The site on this target poses a mixed chemical problem. Arginines and lysines crowd much of it, and their positive charge calls for acidic partners, yet among them lie exposed leucines, isoleucines, valines and aromatic rings that are best covered by nonpolar side chains. A binder must satisfy the charges without leaving the greasy patches bare, and without burying polar groups that find no partner. The target was octanoyltransferase LipM from Bacillales, and the binder was a minibinder of 94 residues. All structures and outcomes described here were computed, and no experiment stands behind them.

Target sequence: MTGTTWHLLRTESTSPAENMAIDEAIANWVAKGELKPTLRFYSWAPHAISVGRFQRATRDLDRDALEANNIPVVRRLTGGRAVLHADELTYSVILPESTPALPTNIIESYRLLTEGVRRGYRELGVPAEFSVPLTEEDREALRKPKSAVCFDAASYYELAVDGKKIAGSAQVRHQGAVLQHGSIPLSVDDEVLFDCFAMDETEKQEAKTRFSEKAVALNDTLKRFVSFDEVAAAFETGFKDAFSLTFEPLVFTKEQQAEIDLLVKKYESDEWVWKR

Starting binder sequence: RFDLDDGEFYFPLYDVDFYVDFDGDLSDEDDKEFVFAALFNVIDFVYDVIDEDDNEIDEDDLADFSEFMRDNFGVELTVERDDNEYVFRLVLLR

A model of the two together, with the target as the first chain:
Amino acid sequence: MTGTTWHLLRTESTSPAENMAIDEAIANWVAKGELKPTLRFYSWAPHAISVGRFQRATRDLDRDALEANNIPVVRRLTGGRAVLHADELTYSVILPESTPALPTNIIESYRLLTEGVRRGYRELGVPAEFSVPLTEEDREALRKPKSAVCFDAASYYELAVDGKKIAGSAQVRHQGAVLQHGSIPLSVDDEVLFDCFAMDETEKQEAKTRFSEKAVALNDTLKRFVSFDEVAAAFETGFKDAFSLTFEPLVFTKEQQAEIDLLVKKYESDEWVWKR
Amino acid sequence: RFDLDDGEFYFPLYDVDFYVDFDGDLSDEDDKEFVFAALFNVIDFVYDVIDEDDNEIDEDDLADFSEFMRDNFGVELTVERDDNEYVFRLVLLR
């Protein structure tokens, strides 16, 4: 994988369903050898909640609040917990599972691909490091019931600054491809975030407190506003340096766009989104 | 009641006992982290999909999860229900 050419793609202000459809479509083409390994940076319009593949959205989310805030829900191929996609850069890295030097072990491949994200943060001057819950106390924390919210849960090999999680990523192996995608928050409105979940006021206040202790976004870390473009440029450099890449642009053909459009129908359907 | 060195987990949820067993060669610290991640994926899955009313897991959800575990962890998943017990067995394929 080092010293190779990848596609680089930016899709800004794209619908939730199309964002997930593009990731799956690229994964399918990469698996078939029809597309090079691909790095994509994207953002969402409207802002949306993505839920993990098996997450029970009907239990975890407050549908009245989602409607009131105009926040649609999409279900992703990757596991994990819900993420509010708002003021962020989202990335995806998609490779053939057969890529030389890519570990077959999902934990090690996650760590390897996350090096691009780690270097992207460092390019911005953010000292992100891998967080590993190796003590018995850390392991005991993992045995507790998981939060419905991704960014306040401990997990192996997440990126942190001063012990606070700064990115949320997930990986899946899908039909011969490895898809890893994640959220790089620029800012977080924790009132909107926790309004999206089915919590009483006590639960919500506890969740906000836990979130403020365990997570941080770029604007707070840098003590300034950063733009999507500045972050995308930093992360492009980060991935380029991590894997010694050359990038070439990707423009979808009409046939590829038609395949994406078919997948959009899946990601919009209640049968997929609200099946649990 | 988690015994990570033996690759076995037990947890109760509602009135059902869940046992999760990992069968594969485990020889170093990195293997333990892998097994830990696989076992917690089962726990998260059960927590997300079990029906509170009849304490059962839908067969379509089990099939989807079995494919997910095969693809992502290289394990074959078998699931047995006997009365108030579920046994999840993860067999390493690689």
């Amino acid at each position: 994988m080092t010293g190779t050419t990848w596609h680089l793609l930016r899709t800004e202000s794209t619908s939730p369903a199309e964002n997930m459809a593009i990731d799956e479509a690229i994964a399918n083409w990469v698996a078939k050898g029809e597309l090079k390994p691909t790095l994509r940076f994207y953002s969402w319009a409207p802002h949306a909640i993505s839920v993990g593949r098996f997450q029970r959205a009907t239990r975890d989310l407050d549908r009245d609040a989602l409607e009131a805030n105009n926040i649609p829900v999409v279900r992703r191929l990757t596991g994990g917990r819900a993420v509010l996609h708002a003021d962020e850069l989202t990335y995806s890295v998609i490779l053939p599972e057969s890529t030389p030097a890519l570990p077959t072990n999902i934990i090690e491949s996650y760590r390897l691909l996350t090096e691009g994200v780690r270097r992207g943060y460092r390019e911005l001057g953010v000292p992100a490091e891998f967080s590993v819950p190796l003590t018995e106390e850390d392991r005991e924390a993992l045995r507790k019931p998981k939060s419905a919210v991704c960014f306040d849960a401990a997990s192996y090999y997440e990126l942190a600054v001063d012990g606070k999680k700064i990115a949320g990523s997930a990986q899946v192996r899908h039909q011969g491809a490895v898809l890893q995608h994640g959220s790089i928050p620029l800012s977080v409105d924790d009132e909107v975030l926790f309004d999206c979940f089915a919590m009483d006021e006590t639960e919500k206040q506890e969740a906000k407190t836990r979130f403020s202790e365990k997570a941080v976004a770029l604007n707070d870390t840098l003590k300034r506003f950063v733009s999507f473009d500045e972050v995308a440029a930093a992360f492009e450099t980060g991935f380029k340096d991590a894997f010694s890449l050359t990038f070439e642009p990707l423009v979808f053909t009409k046939e590829q766009q038609a395949e994406i459009d078919l997948l959009v129908k899946k990601y919009e359907s209640d049968e997929w989104v609200w099946k649990r | 009641r988690f015994d990570l060195d033996d690759g076995e987990f037990y947890f109760p949820l509602y009135d059902v006992d869940f046992y999760v067993d990992f069968d594969g060669d485990l020889s170093d610290e990195d293997d333990k982290e892998f097994v830990f991640a696989a076992l917690f994926n089962v726990i998260d899955f059960v927590y997300d999909v079990i029906d509170e009313d009849d304490n059962e897991i839908d067969e379509d959800d089990l099939a989807d999860f079995s494919e997910f575990m095969r693809d992502n962890f290289g394990v074959e998943l078998t699931v047995e229900r006997d009365d108030n017990e579920y046994v999840f067995r993860l067999v390493l394929l690689r």

The starting binder was strongly acidic. Its second helix ran across the middle of the site, with F34, F36, A37, F40 and F45 against the target's nonpolar surface and D44 and D48 paired with basic residues. Its third helix added D61 and D64 for charge and F65, F68, N72 and F73 for packing.

The first trial made one substitution, Y47->D, near the end of the binder's second helix. It was predicted to leave binding essentially unchanged, so the starting design was kept. Y47 had rested against the target's R59 and hydrogen-bonded to it through its own backbone. D47 kept that backbone bond and added a salt bridge to R59, as opposite charges would suggest. However, the binder's F2 and F36 lost their packing on R143, L142 and Y156, which may have offset the gain.

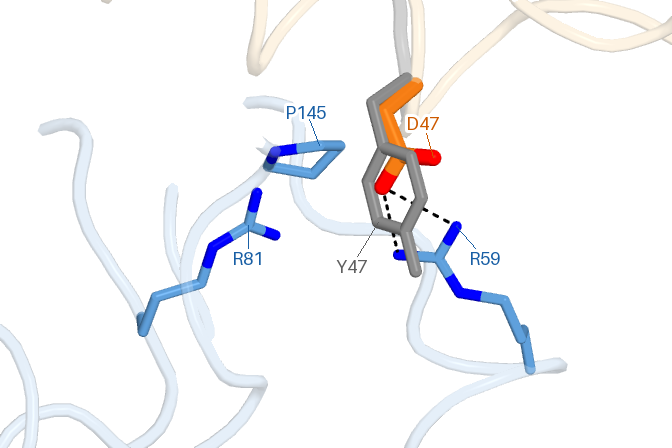
Close-up of Y47->D, with the old side chain in gray, the new one in orange and the target's R59, R81 and P145 in blue. The close-ups each come from a single predicted structure, whose polar contacts are dashed; the discussion ignores those that don't recur across predictions.

The second trial combined F36->T and Y47->E in the second helix with R94->S at the binder's C-terminus. The modelled interaction was again about as strong as before, and the start remained the best design so far. T36 made only slight contact with the target's R139 and Y156, where F36 had covered L142 and Y156. E47 kept the backbone bond to R59 and formed a salt bridge with R143. Residue 94 had no steady contact in either form. The new charge pair may have compensated for the lost aromatic surface, but the trial did not separate them.

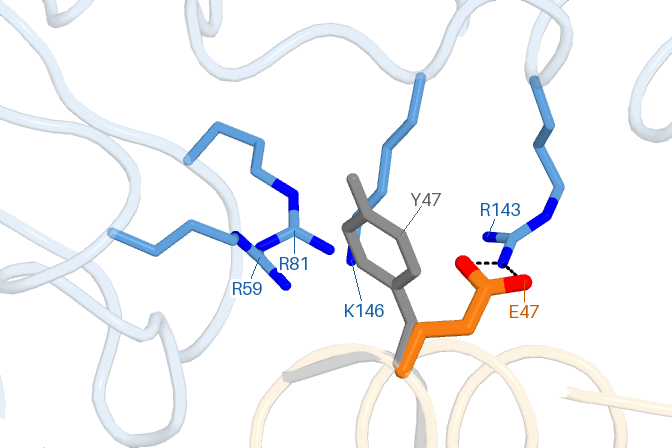
Close-up of Y47->E, showing the target's R59, R81, R143 and K146.

In the third trial, F68->W replaced one aromatic residue with a larger one in the third helix. The substitution was predicted to boost binding, and it was carried forward. F68 had packed on the target's R53, F54 and V172; W68 stayed on F54 and V172 but lost steady contact with R53. The listed contacts therefore do not show a clear source for the gain. The larger aromatic surface of tryptophan is a reasonable guess.

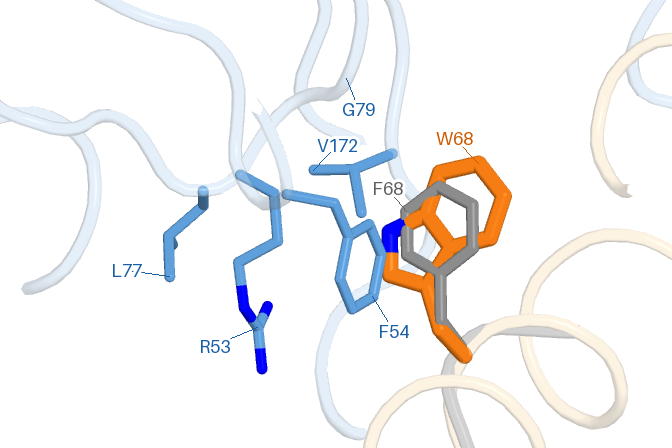
Close-up of F68->W, showing the target's R53, F54, L77, G79 and V172.

The fourth trial tested F2->E, at the edge of the interface in the binder's short first helix. The design was predicted to bind about as well as its parent, so W68 alone was retained. F2 had lain against the target's R143. E2 carried the charge that could in principle pair with an arginine, yet it made no steady contact, while the binder's I43 moved onto R143 instead. The position seemed to matter little.

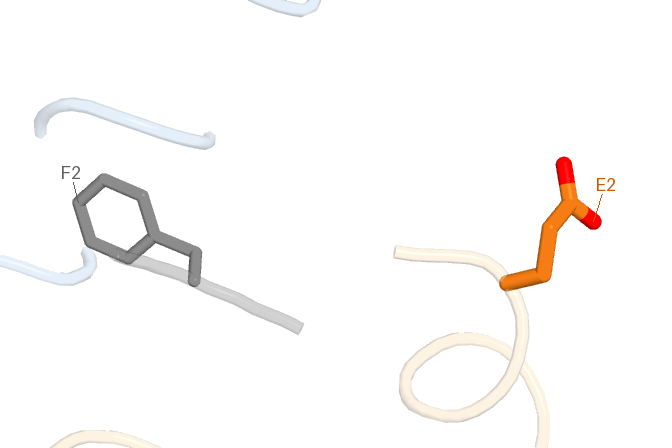
Close-up of F2->E, with the old binder laid onto the new pose; no target residue is close enough to be drawn.

The fifth trial introduced F45->N in the second helix. It was a far poorer predicted binder, and the substitution was dropped. F45 had packed on the target's F54, whereas N45 only grazed G80. The whole pose shifted: E52 lost its salt bridge with R56 and N72 its packing on I106, while other binder residues found new neighbors. A small polar side chain probably could not replace an aromatic one beside F54.

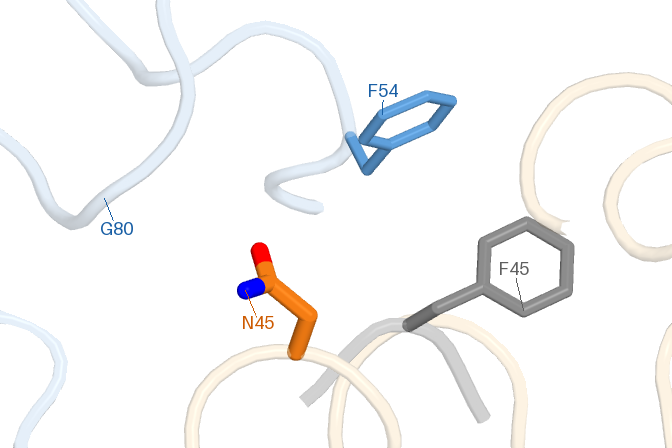
Close-up of F45->N, showing the target's F54 and G80.

Three second-helix substitutions, E33->K, A37->G and F45->Y, made up the sixth trial. The modelled interface deteriorated sharply, and none was kept. E33 had packed on the target's Y156 and hydrogen-bonded to Y157; K33 instead formed a salt bridge with E108. G37 had little left to place against I107, while Y45 still packed on F54. A new charge pair was thus not enough to rescue the combination, although which substitution did the damage cannot be told.

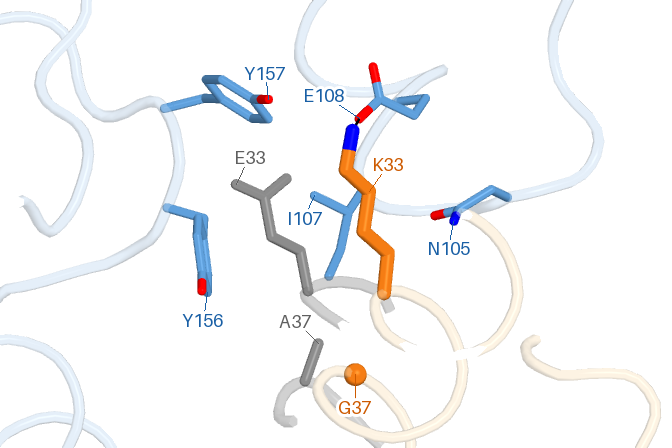
Close-up of E33->K and A37->G, showing the target's N105, I107, E108, Y156 and Y157.

In the seventh trial, N72->T altered the third helix where it faced a strand of the target. The modelled interaction became stronger, and T72 joined W68 in the best design so far. N72 had touched I106, V172 and R173 and hydrogen-bonded to the backbone of R173. T72 retained that bond and the packing on V172 but gave up the other packing. Meanwhile, the binder's F34 settled on I106 and I107. Threonine's mix of a hydroxyl and a methyl group may have suited this partly polar, partly nonpolar spot.

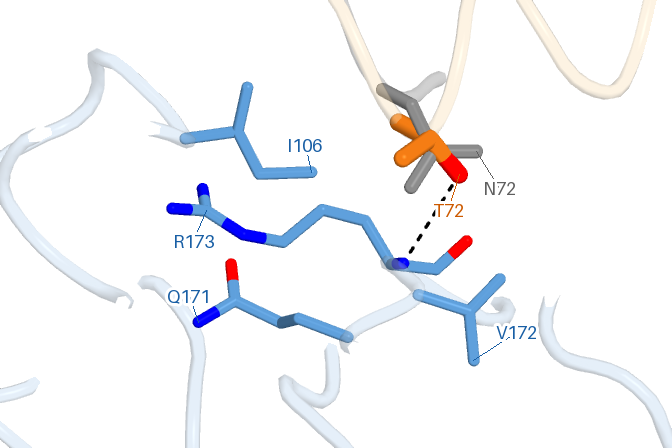
Close-up of N72->T, showing the target's I106, Q171, V172 and R173.

The eighth trial brought together F34->Y, F36->W and Y47->L, all in the second helix. This version was predicted to bind much more weakly and was set aside. Y34 kept N105 and I107 but lost I106. W36 had no steady contact, although F36 had packed on R139 and Y156. L47 held the backbone bond to R59 but no longer packed on P145. Several contacts were weakened together, so this trial alone assigned no blame.

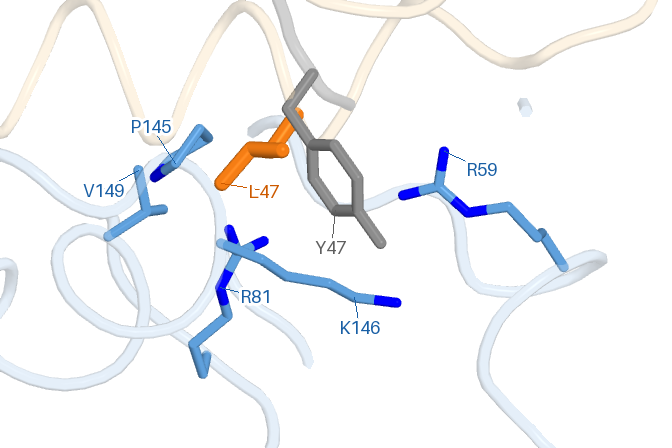
Close-up of Y47->L, showing the target's R59, R81, P145, K146 and V149.

The ninth trial tested F34->Y by itself. Binding was predicted to diminish greatly, and F34 was retained. As in the previous trial, Y34 still packed on the target's N105 and I107 but not on I106, and W68 also lost its hydrogen bond to the backbone of L77. The added hydroxyl was probably unwelcome against the two isoleucines. On its own, this substitution was enough to cause a large predicted loss.

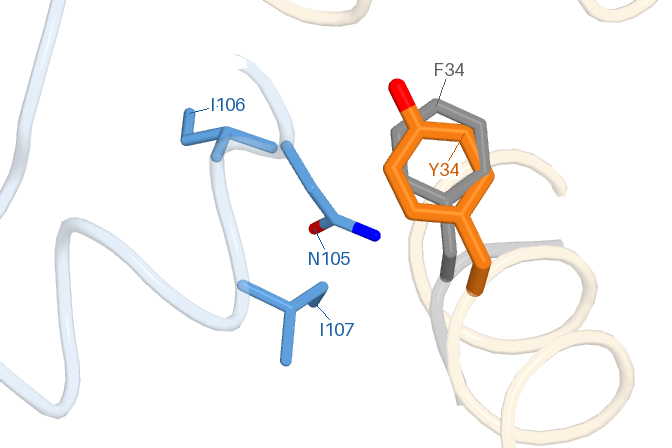
Close-up of F34->Y, showing the target's N105, I106 and I107.

In the tenth trial, F40->R put a long, positively charged side chain in the middle of the second helix. The prediction was a tie with the parent, and F40 stayed. F40 had packed only on the target's L142. R40 still covered L142, reached K146 and hydrogen-bonded to the backbone of A141, L142 and K144. Those added bonds brought no predicted gain, perhaps because the arginine also sat near the like-charged K146.

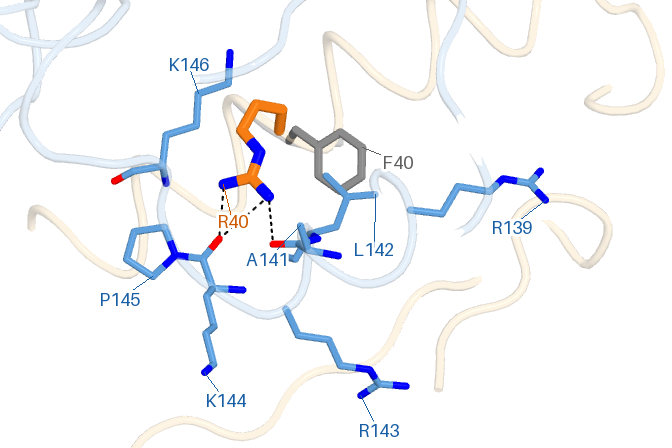
Close-up of F40->R, showing the target's R139, A141, L142, R143, K144, P145 and K146.

The eleventh trial made the conservative substitution K32->R in the second helix. No predicted difference resulted, and K32 was retained. The lysine had touched the target's Y156 only lightly, and the arginine had no steady contact. With the same charge and so little at stake, a neutral result was unsurprising.

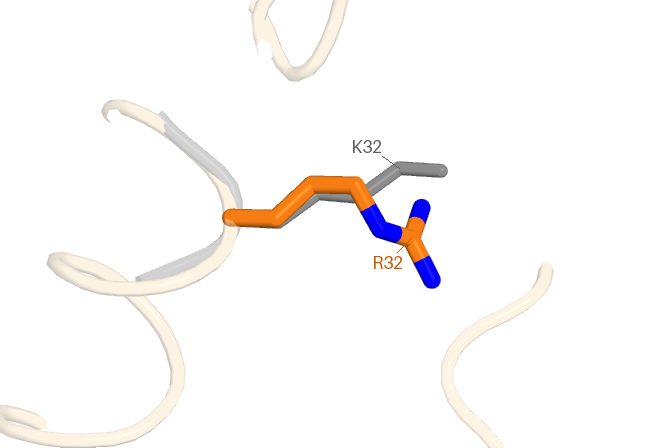
Close-up of K32->R; no target residue is close enough to be drawn.

The twelfth trial, D30->I, removed a negative charge near the start of the second helix. The modelled interaction held level, so D30 remained. D30 had sat close to the target's E108, which has the same charge, but I30 made no steady contact. Relief from that repulsion was evidently too small to register, or was offset elsewhere.

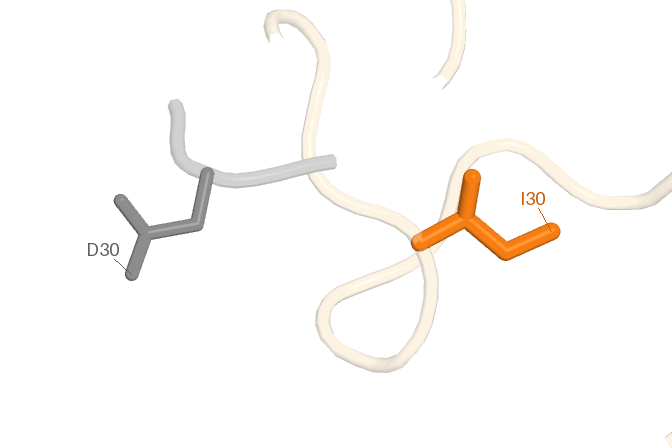
Close-up of D30->I, with the old binder laid onto the new pose; no target residue is close enough to be drawn.

The thirteenth trial combined E33->L and F40->R in the second helix with D64->E in the third. The modelled interface improved, and all three substitutions were carried forward. L33 gave up the hydrogen bond to Y157 but packed on I107, V132, P133, L134 and Y157. R40 bonded to the backbone of A141 and K144 and covered L142 and K146. E64 kept the salt bridges of D64 with R53, K275 and R276. Because F40->R alone had been neutral, the nonpolar L33 is the likeliest source of the gain, though it was never tested alone.

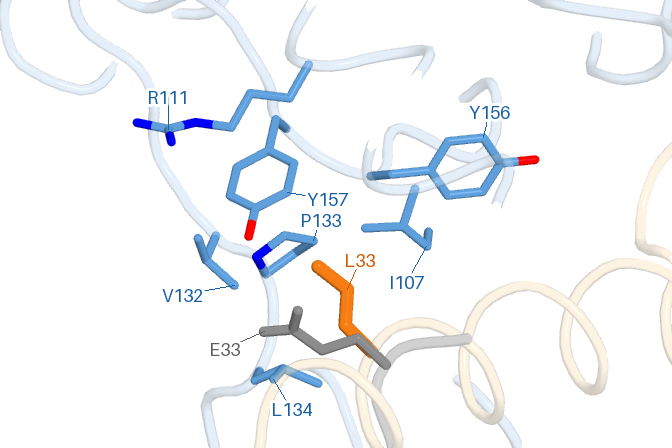
Close-up of E33->L, showing the target's I107, R111, V132, P133, L134, Y156 and Y157.

The fourteenth trial joined Y10->L in the first strand to F36->L and F45->V in the second helix. It was a poorer predicted binder, and the parent stood. L10 lost the backbone hydrogen bond that Y10 had made to the target's R143. L36 moved from L134 and L142 to Y156, and V45 still packed on F54. L33 also lost I107 and P133. Smaller side chains may have filled the surface less well, but the three effects were not separated.

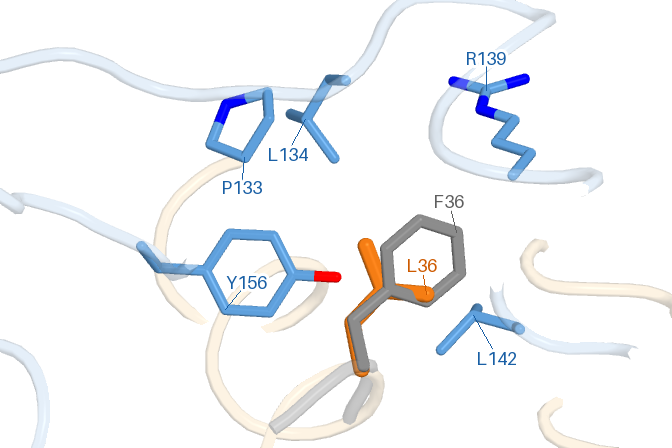
Close-up of F36->L, showing the target's P133, L134, R139, L142 and Y156.

The fifteenth trial returned to F34->Y, now with L33, R40 and E64 present. The substitution was again predicted to weaken binding, plainly though less drastically than before, and it was rejected. Y34 packed only on I107, having lost N105 and I106, and nearby contacts from L33, W68 and F73 thinned as well. The same poor match between a hydroxyl and a nonpolar patch probably applied.

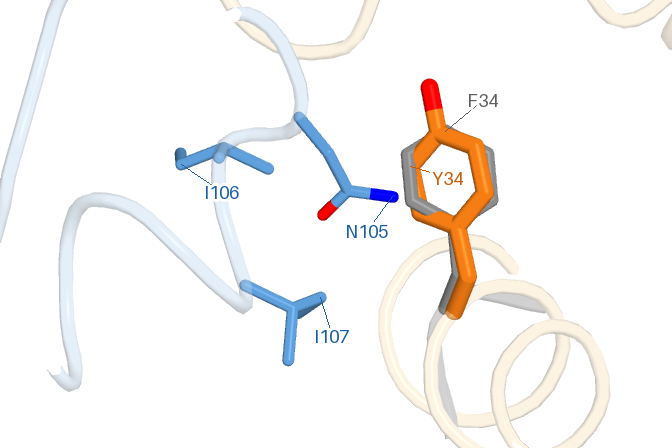
Close-up of F34->Y, showing the target's N105, I106 and I107.

The overall best was therefore the design from the thirteenth trial, carrying E33->L, F40->R, D64->E, F68->W and N72->T. It was predicted to bind far more tightly than the start, with a confidently modelled interface.

Final binder sequence: RFDLDDGEFYFPLYDVDFYVDFDGDLSDEDDKLFVFAALRNVIDFVYDVIDEDDNEIDEDDLAEFSEWMRDTFGVELTVERDDNEYVFRLVLLR

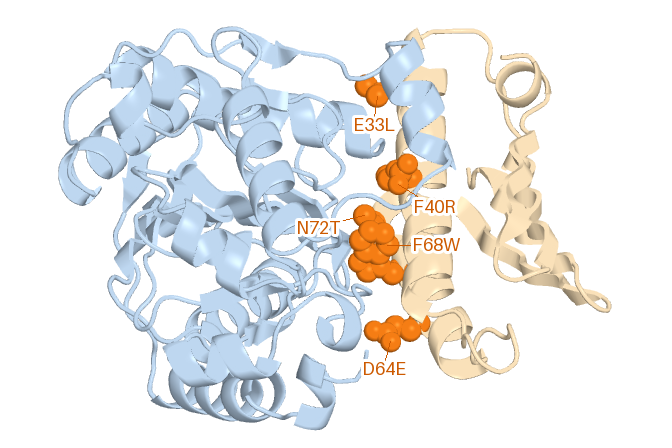
The whole final complex, with the target in pale blue, the binder in pale orange and the side chains that differ from the start as orange spheres.

Taken together, the predictions favored a binder whose second helix presents nonpolar side chains to the target's hydrophobic patch. Position 34 called for phenylalanine, since tyrosine lost ground every time it was tried. Position 45 favored phenylalanine against F54: asparagine failed alone, while tyrosine and valine appeared only in losing combinations. Leucine looked promising at position 33 beside I107, V132, P133 and L134, but only within a group. On the third helix, tryptophan at 68 and threonine at 72 each helped alone. Acidic residues at 44, 48, 52, 61 and 64 paired with the target's basic rim and seem worth keeping, though only 64 was varied, and only to another acid. Positions 2, 30 and 32 tolerated change, as did 47 when made acidic. The main things to avoid were polar groups against the isoleucines or F54, and the assumption that every added salt bridge or hydrogen bond strengthens predicted binding.